# Residue Replacements in a Nanobody Against a Helix-Turn-Helix Domain

The target is a bacterial HTH cro/C1-type domain-containing protein from Bacillota, a member of a family whose helix-turn-helix domains typically bind DNA.

Target sequence: MLKLGQNLRKLRLDEKLTQEQLAEKLNISRVNYTRYENDKARPDYETIIAIADFYNISIDELFGRDN

The binder is a nanobody of 123 residues, numbered sequentially along the chain rather than by an antibody scheme.

Starting binder sequence: QVQLQESGGGLVQAGGSLRLSCAASGQTSSLSIMGWFRQAPGKEREFVALILVGVDIPYYADSVQGRFTISRDNAETTVYLQMNSLKPEDTAVYYCAALDSTKVTRRNLNFYWGQGTQVTVSS

Structure prediction before any mutation:
Amino acid sequence: MLKLGQNLRKLRLDEKLTQEQLAEKLNISRVNYTRYENDKARPDYETIIAIADFYNISIDELFGRDN
Amino acid sequence: QVQLQESGGGLVQAGGSLRLSCAASGQTSSLSIMGWFRQAPGKEREFVALILVGVDIPYYADSVQGRFTISRDNAETTVYLQMNSLKPEDTAVYYCAALDSTKVTRRNLNFYWGQGTQVTVSS
């Protein structure tokens, strides 16, 4: 089962970041980031890569398919 | 090392269809993204379609949305691009691309690239 929104929220909270702080670090819209966490929009592929790179995890881990 | 081999390119009339294939070989177990870019004469290489391998989520450029379909054969590490309703503007060299999950270090992506296959759409 794909769990992108809840995984994004968990990763952000583990780093003790607000949605605004994370969006700024990723250089993306805070509004769009909030929609990703709530599963209201899917990030484009470049944003997915940037998120995975920021947290230093695989794309599979980001979506909850690994481990 | 990963090697990518494209096939299926050719000459087709506008409105027609082609199916491109890309077979990956070598150390393919960590590939996380596979897909297609294209480059027309005098233009920069541009995104066409990608699939996130483990979860099989597709992405498409706006210019091909609804006309092209990317898919993957789970058994053979092969990705396909079904191109329907082809237009002369789709004329380009199409490159297979793959990204290793262990090489996601920055926004500058280090894709593995195939040699390219020519697609020519005549009016």

The site on the target combines helical residues, among them Tyr45, Ile48, Ile49, Asp53, Ile59, Asp60 and Phe63, with loop residues Leu2, Arg42, Pro43, Asp44 and Arg65. It therefore offers nonpolar patches bordered by charge of both signs. Both the structures and the binding outcomes described here are computed, not measured. Each trial alters the template, meaning the best design so far, and a replacement set enters the template only if it is predicted to improve binding.

Trial 1. D56G/T105S, compared with the starting template, is predicted to enhance affinity for the target, and it becomes the new template. Position 56, in CDR2, has no steady target contact before or after. In CDR3, Thr105 only grazes the target's Asp53, whereas Ser105 forms a backbone hydrogen bond to it. That added polar contact may contribute, though the two replacements are not separated.

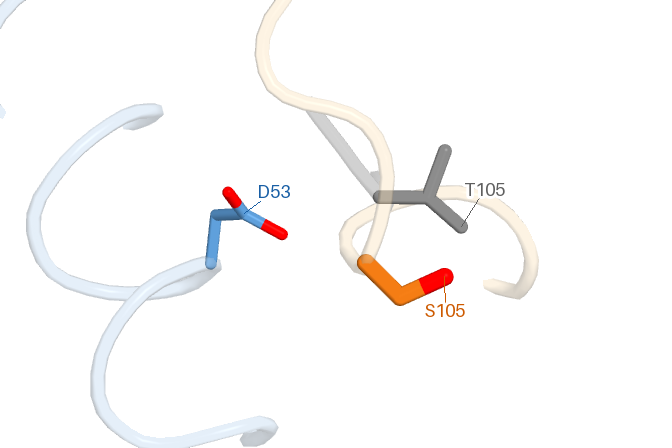
Close-up of T105S beside the target's Asp53, with the old side chain in gray, the new one in orange and the target residue in blue. Here and below, any dashes link polar atoms that lie close in one sampled model; only those that persist from model to model count as bonds in the text.

Trial 2. Carrying I57V/Y59I/R107F, the binder is probably a weaker binder than the template, which stays unchanged. In CDR2, Val57 keeps Phe63 but loses Leu2 and Arg42. Ile59 reaches Tyr45 and Ile48 but gives up Asp44 and the side-chain hydrogen bond of Tyr59 to the backbone of Pro43. CDR3 position 107 has no steady contact either way. Isoleucine has no hydroxyl, which may explain part of the loss.

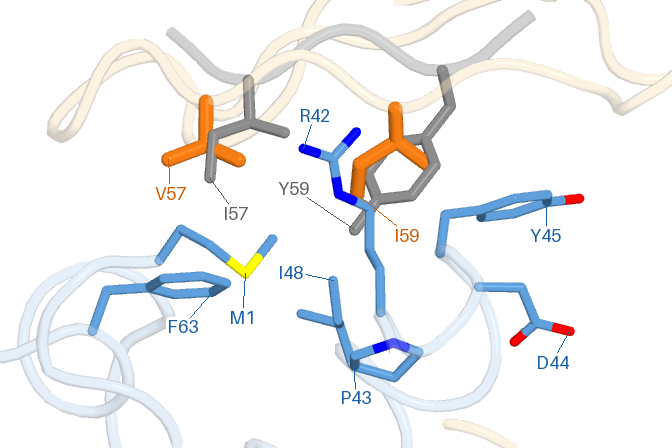
Close-up of Y59I and I57V near the target's Arg42, Pro43, Asp44, Tyr45, Ile48 and Phe63.

Trial 3. If the binder is given V104I/R107Y/L109I, it will likely bind the target better, and the set is carried forward. All three positions lie in CDR3. Ile104 keeps the contact with Asp53 and adds Ile59, Tyr107 lightly meets Asp53, and Ile109 stays against Ile49. The unchanged Arg106 gains a salt bridge with Asp53. The larger nonpolar side chain at 104 plausibly helps, but the set is tested only as a whole.

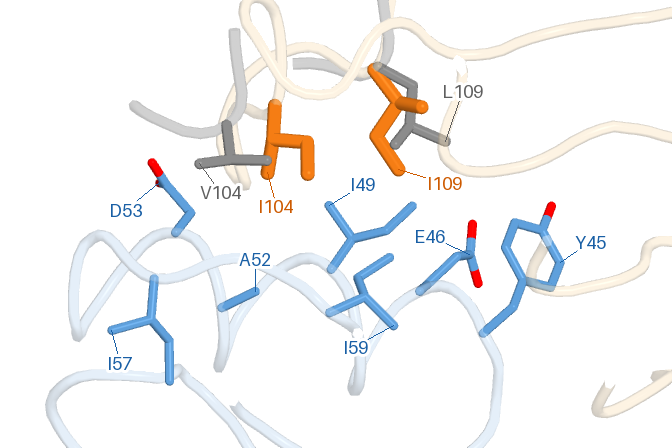
Close-up of V104I and L109I near the target's Tyr45, Glu46, Ile49, Asp53 and Ile59.

Trial 4. Y59F/S105G in the binder: likely a poorer binder than the template, which is retained. Phe59 still lies against Arg42, Asp44 and Tyr45, and adds Ile48, but the hydrogen bond to the backbone of Pro43 is gone. Gly105 retains only a slight contact with Asp53, and Arg106 loses Ala50. Because phenylalanine preserves the ring but not the hydroxyl, the missing polar contact is a reasonable suspect.

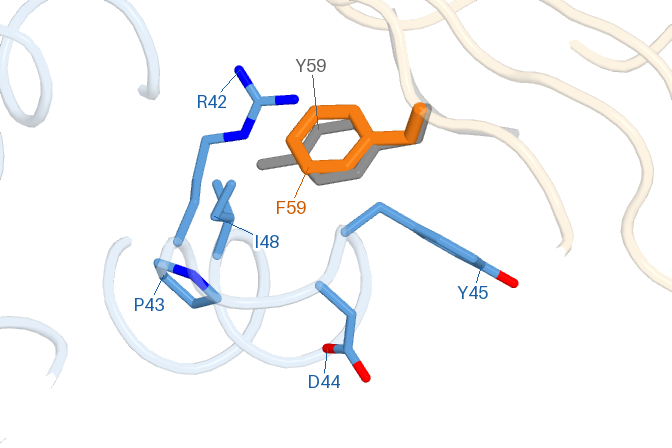
Close-up of Y59F near the target's Arg42, Pro43, Asp44, Tyr45 and Ile48.

Trial 5. Introduced into the template, L52A/Y59R is predicted to produce a large loss in binding to the target, so the template stands. Both positions are in CDR2. Leu52 covers Ile59 and Phe63, while Tyr59 contacts Arg42, Asp44 and Tyr45 and hydrogen-bonds to the backbone of Pro43. The variant's placement is too uncertain for its new contacts to be read. Alanine is probably too small to replace leucine's nonpolar cover.

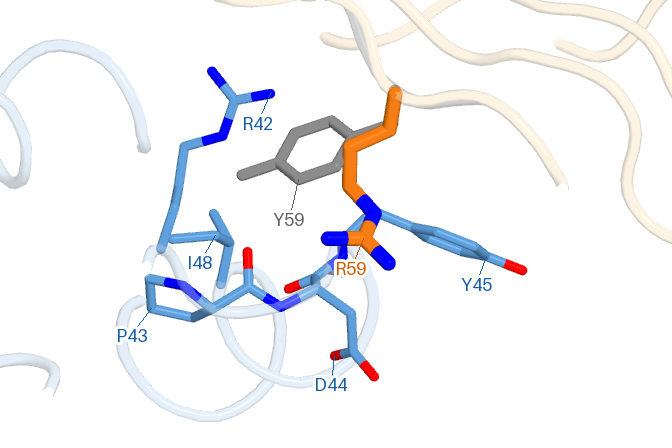
Close-up of Y59R, with the variant laid onto the earlier design's pose, near the target's Arg42, Pro43, Asp44, Tyr45 and Ile48.

Trial 6. G54K/L99F, compared with the template, is predicted to reduce affinity for the target greatly, and it is not kept. In CDR2, Lys54 gains contact with Asp60 and makes a backbone hydrogen bond to Arg65. In CDR3, Phe99 stays against Ile49 as Leu99 does. Elsewhere, Leu52 loses Ile59 and Val55 loses Phe63. The larger side chains may disturb this nonpolar packing, at a cost that the contact with Asp60 does not repay.

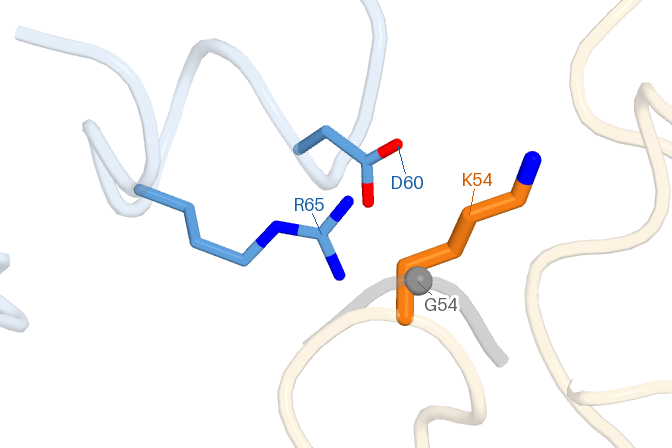
Close-up of G54K near the target's Asp60 and Arg65.

Trial 7. Carrying L50M/Y59E/Y107K, the binder is probably a weaker binder than the template, which continues unchanged. Met50, in CDR2, keeps Leu50's contact with Tyr45. Glu59 remains beside Asp44 and Tyr45 and hydrogen-bonds to the backbone of Tyr45 instead of Pro43, but it loses Arg42. Lys107 loses Tyr107's slight contact with Asp53. Glu59 also sets one negative charge near another, Asp44, a likely penalty.

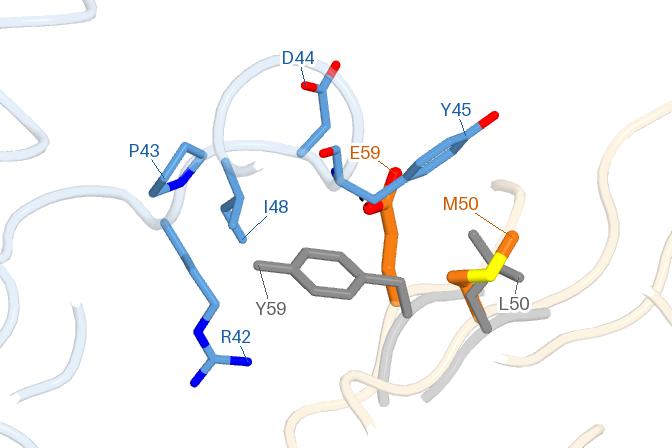
Close-up of Y59E and L50M near the target's Arg42, Pro43, Asp44, Tyr45 and Ile48.

Trial 8. If the binder is given G54E/L99R/S105Y, it will likely bind the target much worse, and the template is kept. In the template, Gly54 lies lightly against Asp60 and Arg65, Leu99 covers Ile49, and Ser105 brushes Ile49 and Asp53. The variant has no reliable modelled placement, so its own contacts are unknown. Charged arginine is a poor chemical match for the nonpolar Ile49, which may be one cause among three.

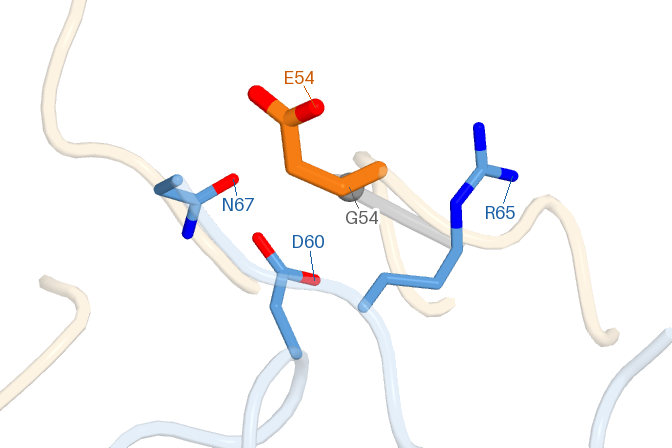
Close-up of G54E near the target's Asp60, Arg65 and Asn67.

Trial 9. S32R/I104L in the binder: likely a poorer binder than the template, which does not change. In CDR1, Arg32 forms a salt bridge with Asp60, where Ser32 had only a slight contact with Ile59. In CDR3, Leu104 trades firm contact with Asp53 and Ile59 for light touches on Ala52, Asp53 and Ile57, and Leu52 loses Ile59. The new charge pair apparently does not offset the reduced nonpolar contact.

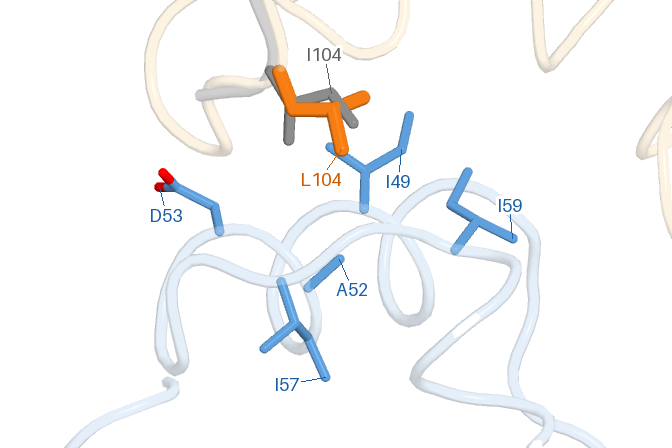
Close-up of I104L near the target's Ile49, Ala52, Asp53, Ile57 and Ile59.

Trial 10. Introduced into the template, I104V/S105T is predicted to produce a loss in binding to the target, and it is set aside. Val104 has only light contact with Ile49 and Asp53, without Ile59. Thr105 sits more firmly against Asp53, yet Arg106 loses its salt bridge with that residue, and Leu52 loses Ile59. Valine is smaller than isoleucine, which fits the thinner contact at 104.

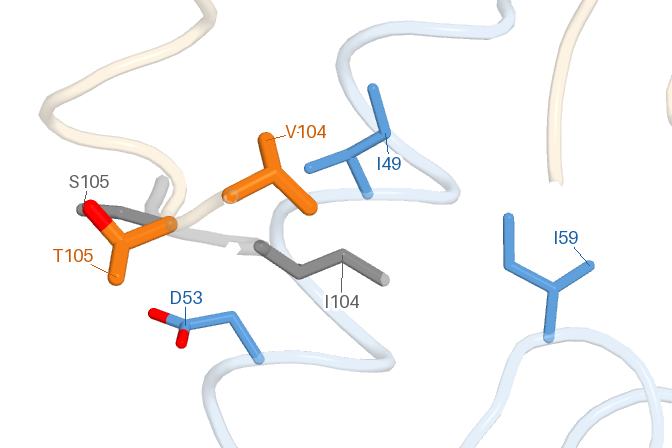
Close-up of I104V and S105T near the target's Ile49, Asp53 and Ile59.

Trial 11. Y59V/I104L, compared with the template, is predicted to reduce affinity for the target, so the template remains. Val59 merely skims Arg42 and Tyr45, without the hydrogen bond to Pro43. Leu104 keeps Ile59 but loses Asp53. Phe111 gains contact with Tyr45, while Ile57 loses Arg42. Valine lacks both the ring and the hydroxyl of tyrosine, a probable contributor to the loss.

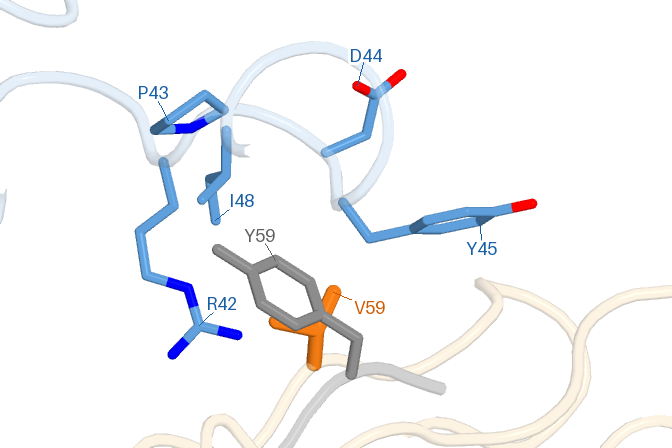
Close-up of Y59V near the target's Arg42, Pro43, Asp44, Tyr45 and Ile48.

Trial 12. Carrying P58E/D100P, the binder is probably a stronger binder than the template, and it becomes the new template. Position 58, in CDR2, makes a backbone hydrogen bond to Arg42 both before and after. Position 100, in CDR3, has no steady target contact in either state. The contacts therefore do not explain the gain, nor show which replacement supplies it.

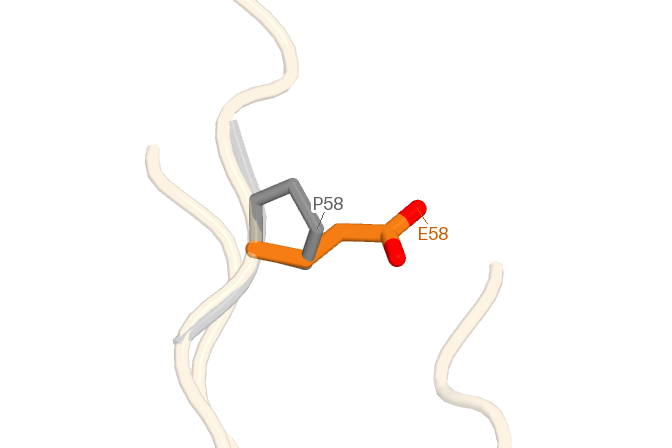
Close-up of P58E, where no target residue is close enough to be drawn.

Trial 13. If the binder is given Y59S/R106Y/F111T, it will likely bind the target much worse, and the template is retained. Tyr59 holds its Pro43 hydrogen bond, Arg106 pairs with Asp53 and also contacts Ala50 and Phe54, and Phe111 lightly meets Tyr45. The variant's pose is too doubtful to show what replaces them. Tyrosine at 106 is neutral and cannot form arginine's salt bridge, a plausible part of the loss.

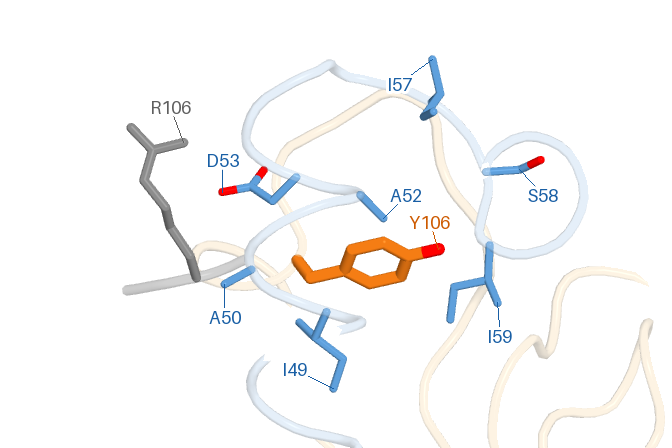
Close-up of R106Y, with the variant laid onto the earlier design's pose, near the target's Ile49, Ala50, Asp53 and Ile59.

Trial 14. L50V/R106I in the binder: likely a poorer binder than the template, which stays in place. Val50 keeps the contact with Tyr45. Ile106 keeps Ala50, Asp53 and the backbone hydrogen bond to Asp53, but loses Phe54 and the salt bridge. Since isoleucine carries no charge, the unpaired Asp53 probably accounts for some of the drop.

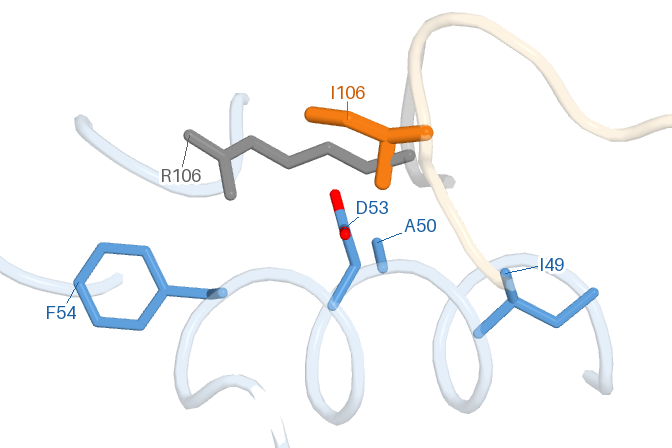
Close-up of R106I near the target's Ile49, Ala50, Asp53 and Phe54.

Trial 15. Introduced into the template, L50F/I109T is predicted to produce a large loss in binding to the target, and it is not carried forward. Leu50 rests on Tyr45, and Ile109 on Glu46 and Ile49. No dependable placement is modelled for the variant. Threonine is more polar than isoleucine and may suit Ile49 less well, though the bulkier Phe50 could matter too.

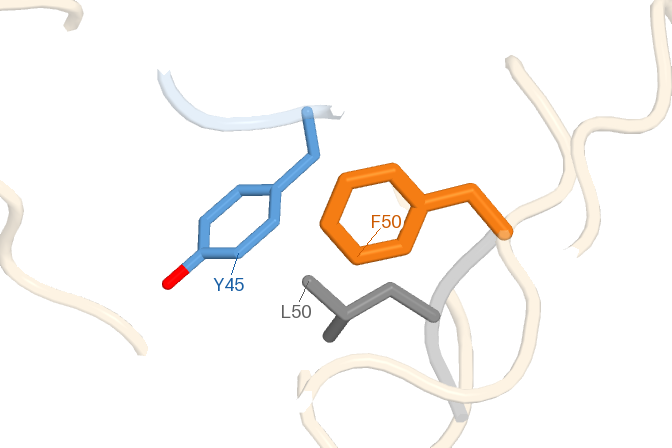
Close-up of L50F near the target's Tyr45.

Trial 16. L52I/E58K/I109V, compared with the template, is predicted to reduce affinity for the target greatly, so the template holds. Ile52 keeps Ile59 and Phe63, and Lys58 keeps the backbone hydrogen bond to Arg42. Val109 keeps Ile49 but loses Glu46, and Ile104 loses Asp53. These modest changes do not readily explain so large a drop.

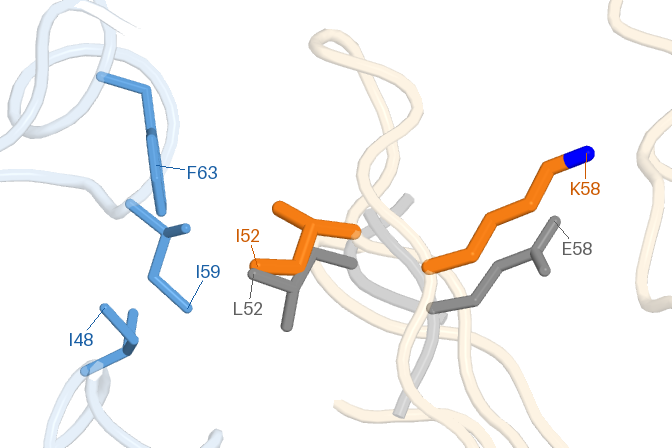
Close-up of L52I and E58K near the target's Ile48, Ile59 and Phe63.

Trial 17. Carrying L99F/I109E, the binder is probably a much weaker binder than the template, which is unchanged. Phe99 still covers Ile49, but Glu109 has no steady contact. Leu52 loses Ile59, and Arg106 loses Ala50 and its backbone hydrogen bond to Asp53. A charged side chain suits nonpolar Ile49 poorly, and Glu46 nearby is also negative, so I109E is a likely contributor.

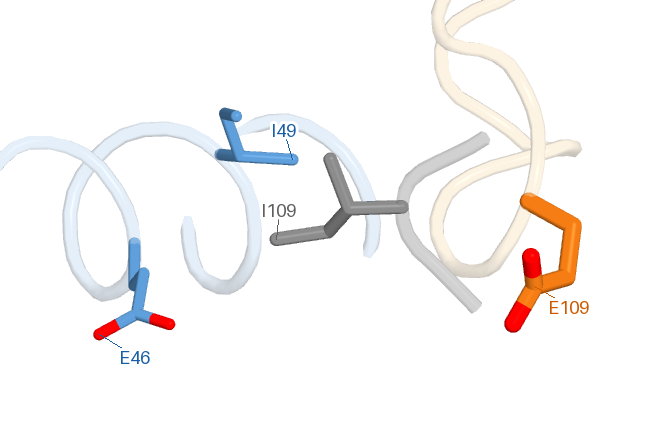
Close-up of I109E near the target's Glu46 and Ile49.

Trial 18. If the binder is given I104E/F111I, it will likely bind the target much worse, and the template is kept. Ile104 lies against Ile49 and Asp53, while Glu104 has no steady contact. Ile111 loses Phe111's faint contact with Tyr45, and Arg106 loses Ala50. Glutamate places a negative charge where the neighbouring Asp53 is already negative, which probably disfavors it.

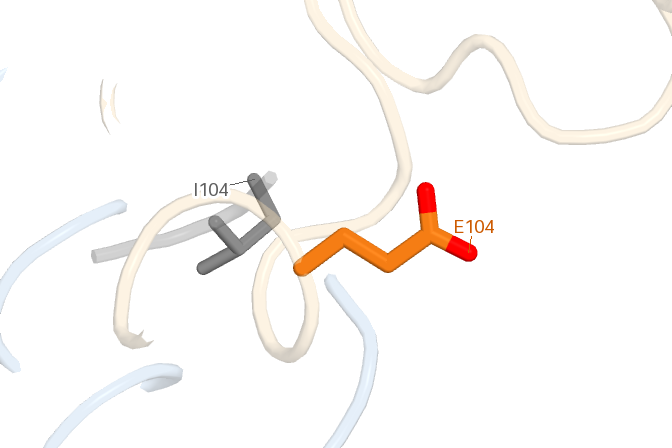
Close-up of I104E, with the old binder laid onto the new pose and no target residue close enough to be drawn.

The best design overall is the one from Trial 12. It carries D56G, P58E, D100P, V104I, T105S, R107Y and L109I, and is predicted to bind far better than the start, through an interface modelled with moderate confidence.

Final binder sequence: QVQLQESGGGLVQAGGSLRLSCAASGQTSSLSIMGWFRQAPGKEREFVALILVGVGIEYYADSVQGRFTISRDNAETTVYLQMNSLKPEDTAVYYCAALPSTKISRYNINFYWGQGTQVTVSS

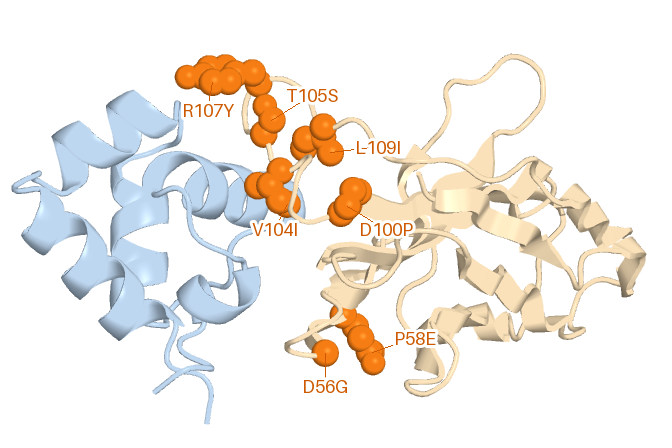
The whole final complex, with the target in pale blue, the binder in pale orange and the side chains that differ from the start as orange spheres.

What this target wants from a binder, so far as the predictions show, is a nonpolar core with a few well-placed polar contacts. They favor tyrosine at 59, where a ring meets Arg42, Asp44 and Tyr45 and the hydroxyl-bearing side chain hydrogen-bonds to the backbone of Pro43. Six other residues there all appear in weaker variants, though always with other replacements. Arginine at 106 is favored for its charge pairing with Asp53.

At 104 and 109, isoleucine is favored against the Ile49 region, and smaller, polar or acidic substitutes appear only in weaker variants. Leucine at 52 and 99 is best left alone, as is leucine at 50 beside Tyr45, although methionine and valine at 50 keep that contact and may not be at fault. The predictions also favor glycine at 54 over either charged residue tried, and serine at 105. Glutamate at 58 belongs to an improved set and lysine to a much weaker one, for reasons the contacts leave open.

The main things to avoid are charge against Ile49, negative charge near Asp44 or Asp53, and trading nonpolar cover of Ile59 for a new salt bridge at the edge. Because every trial combines replacements, each lesson about a single position remains provisional.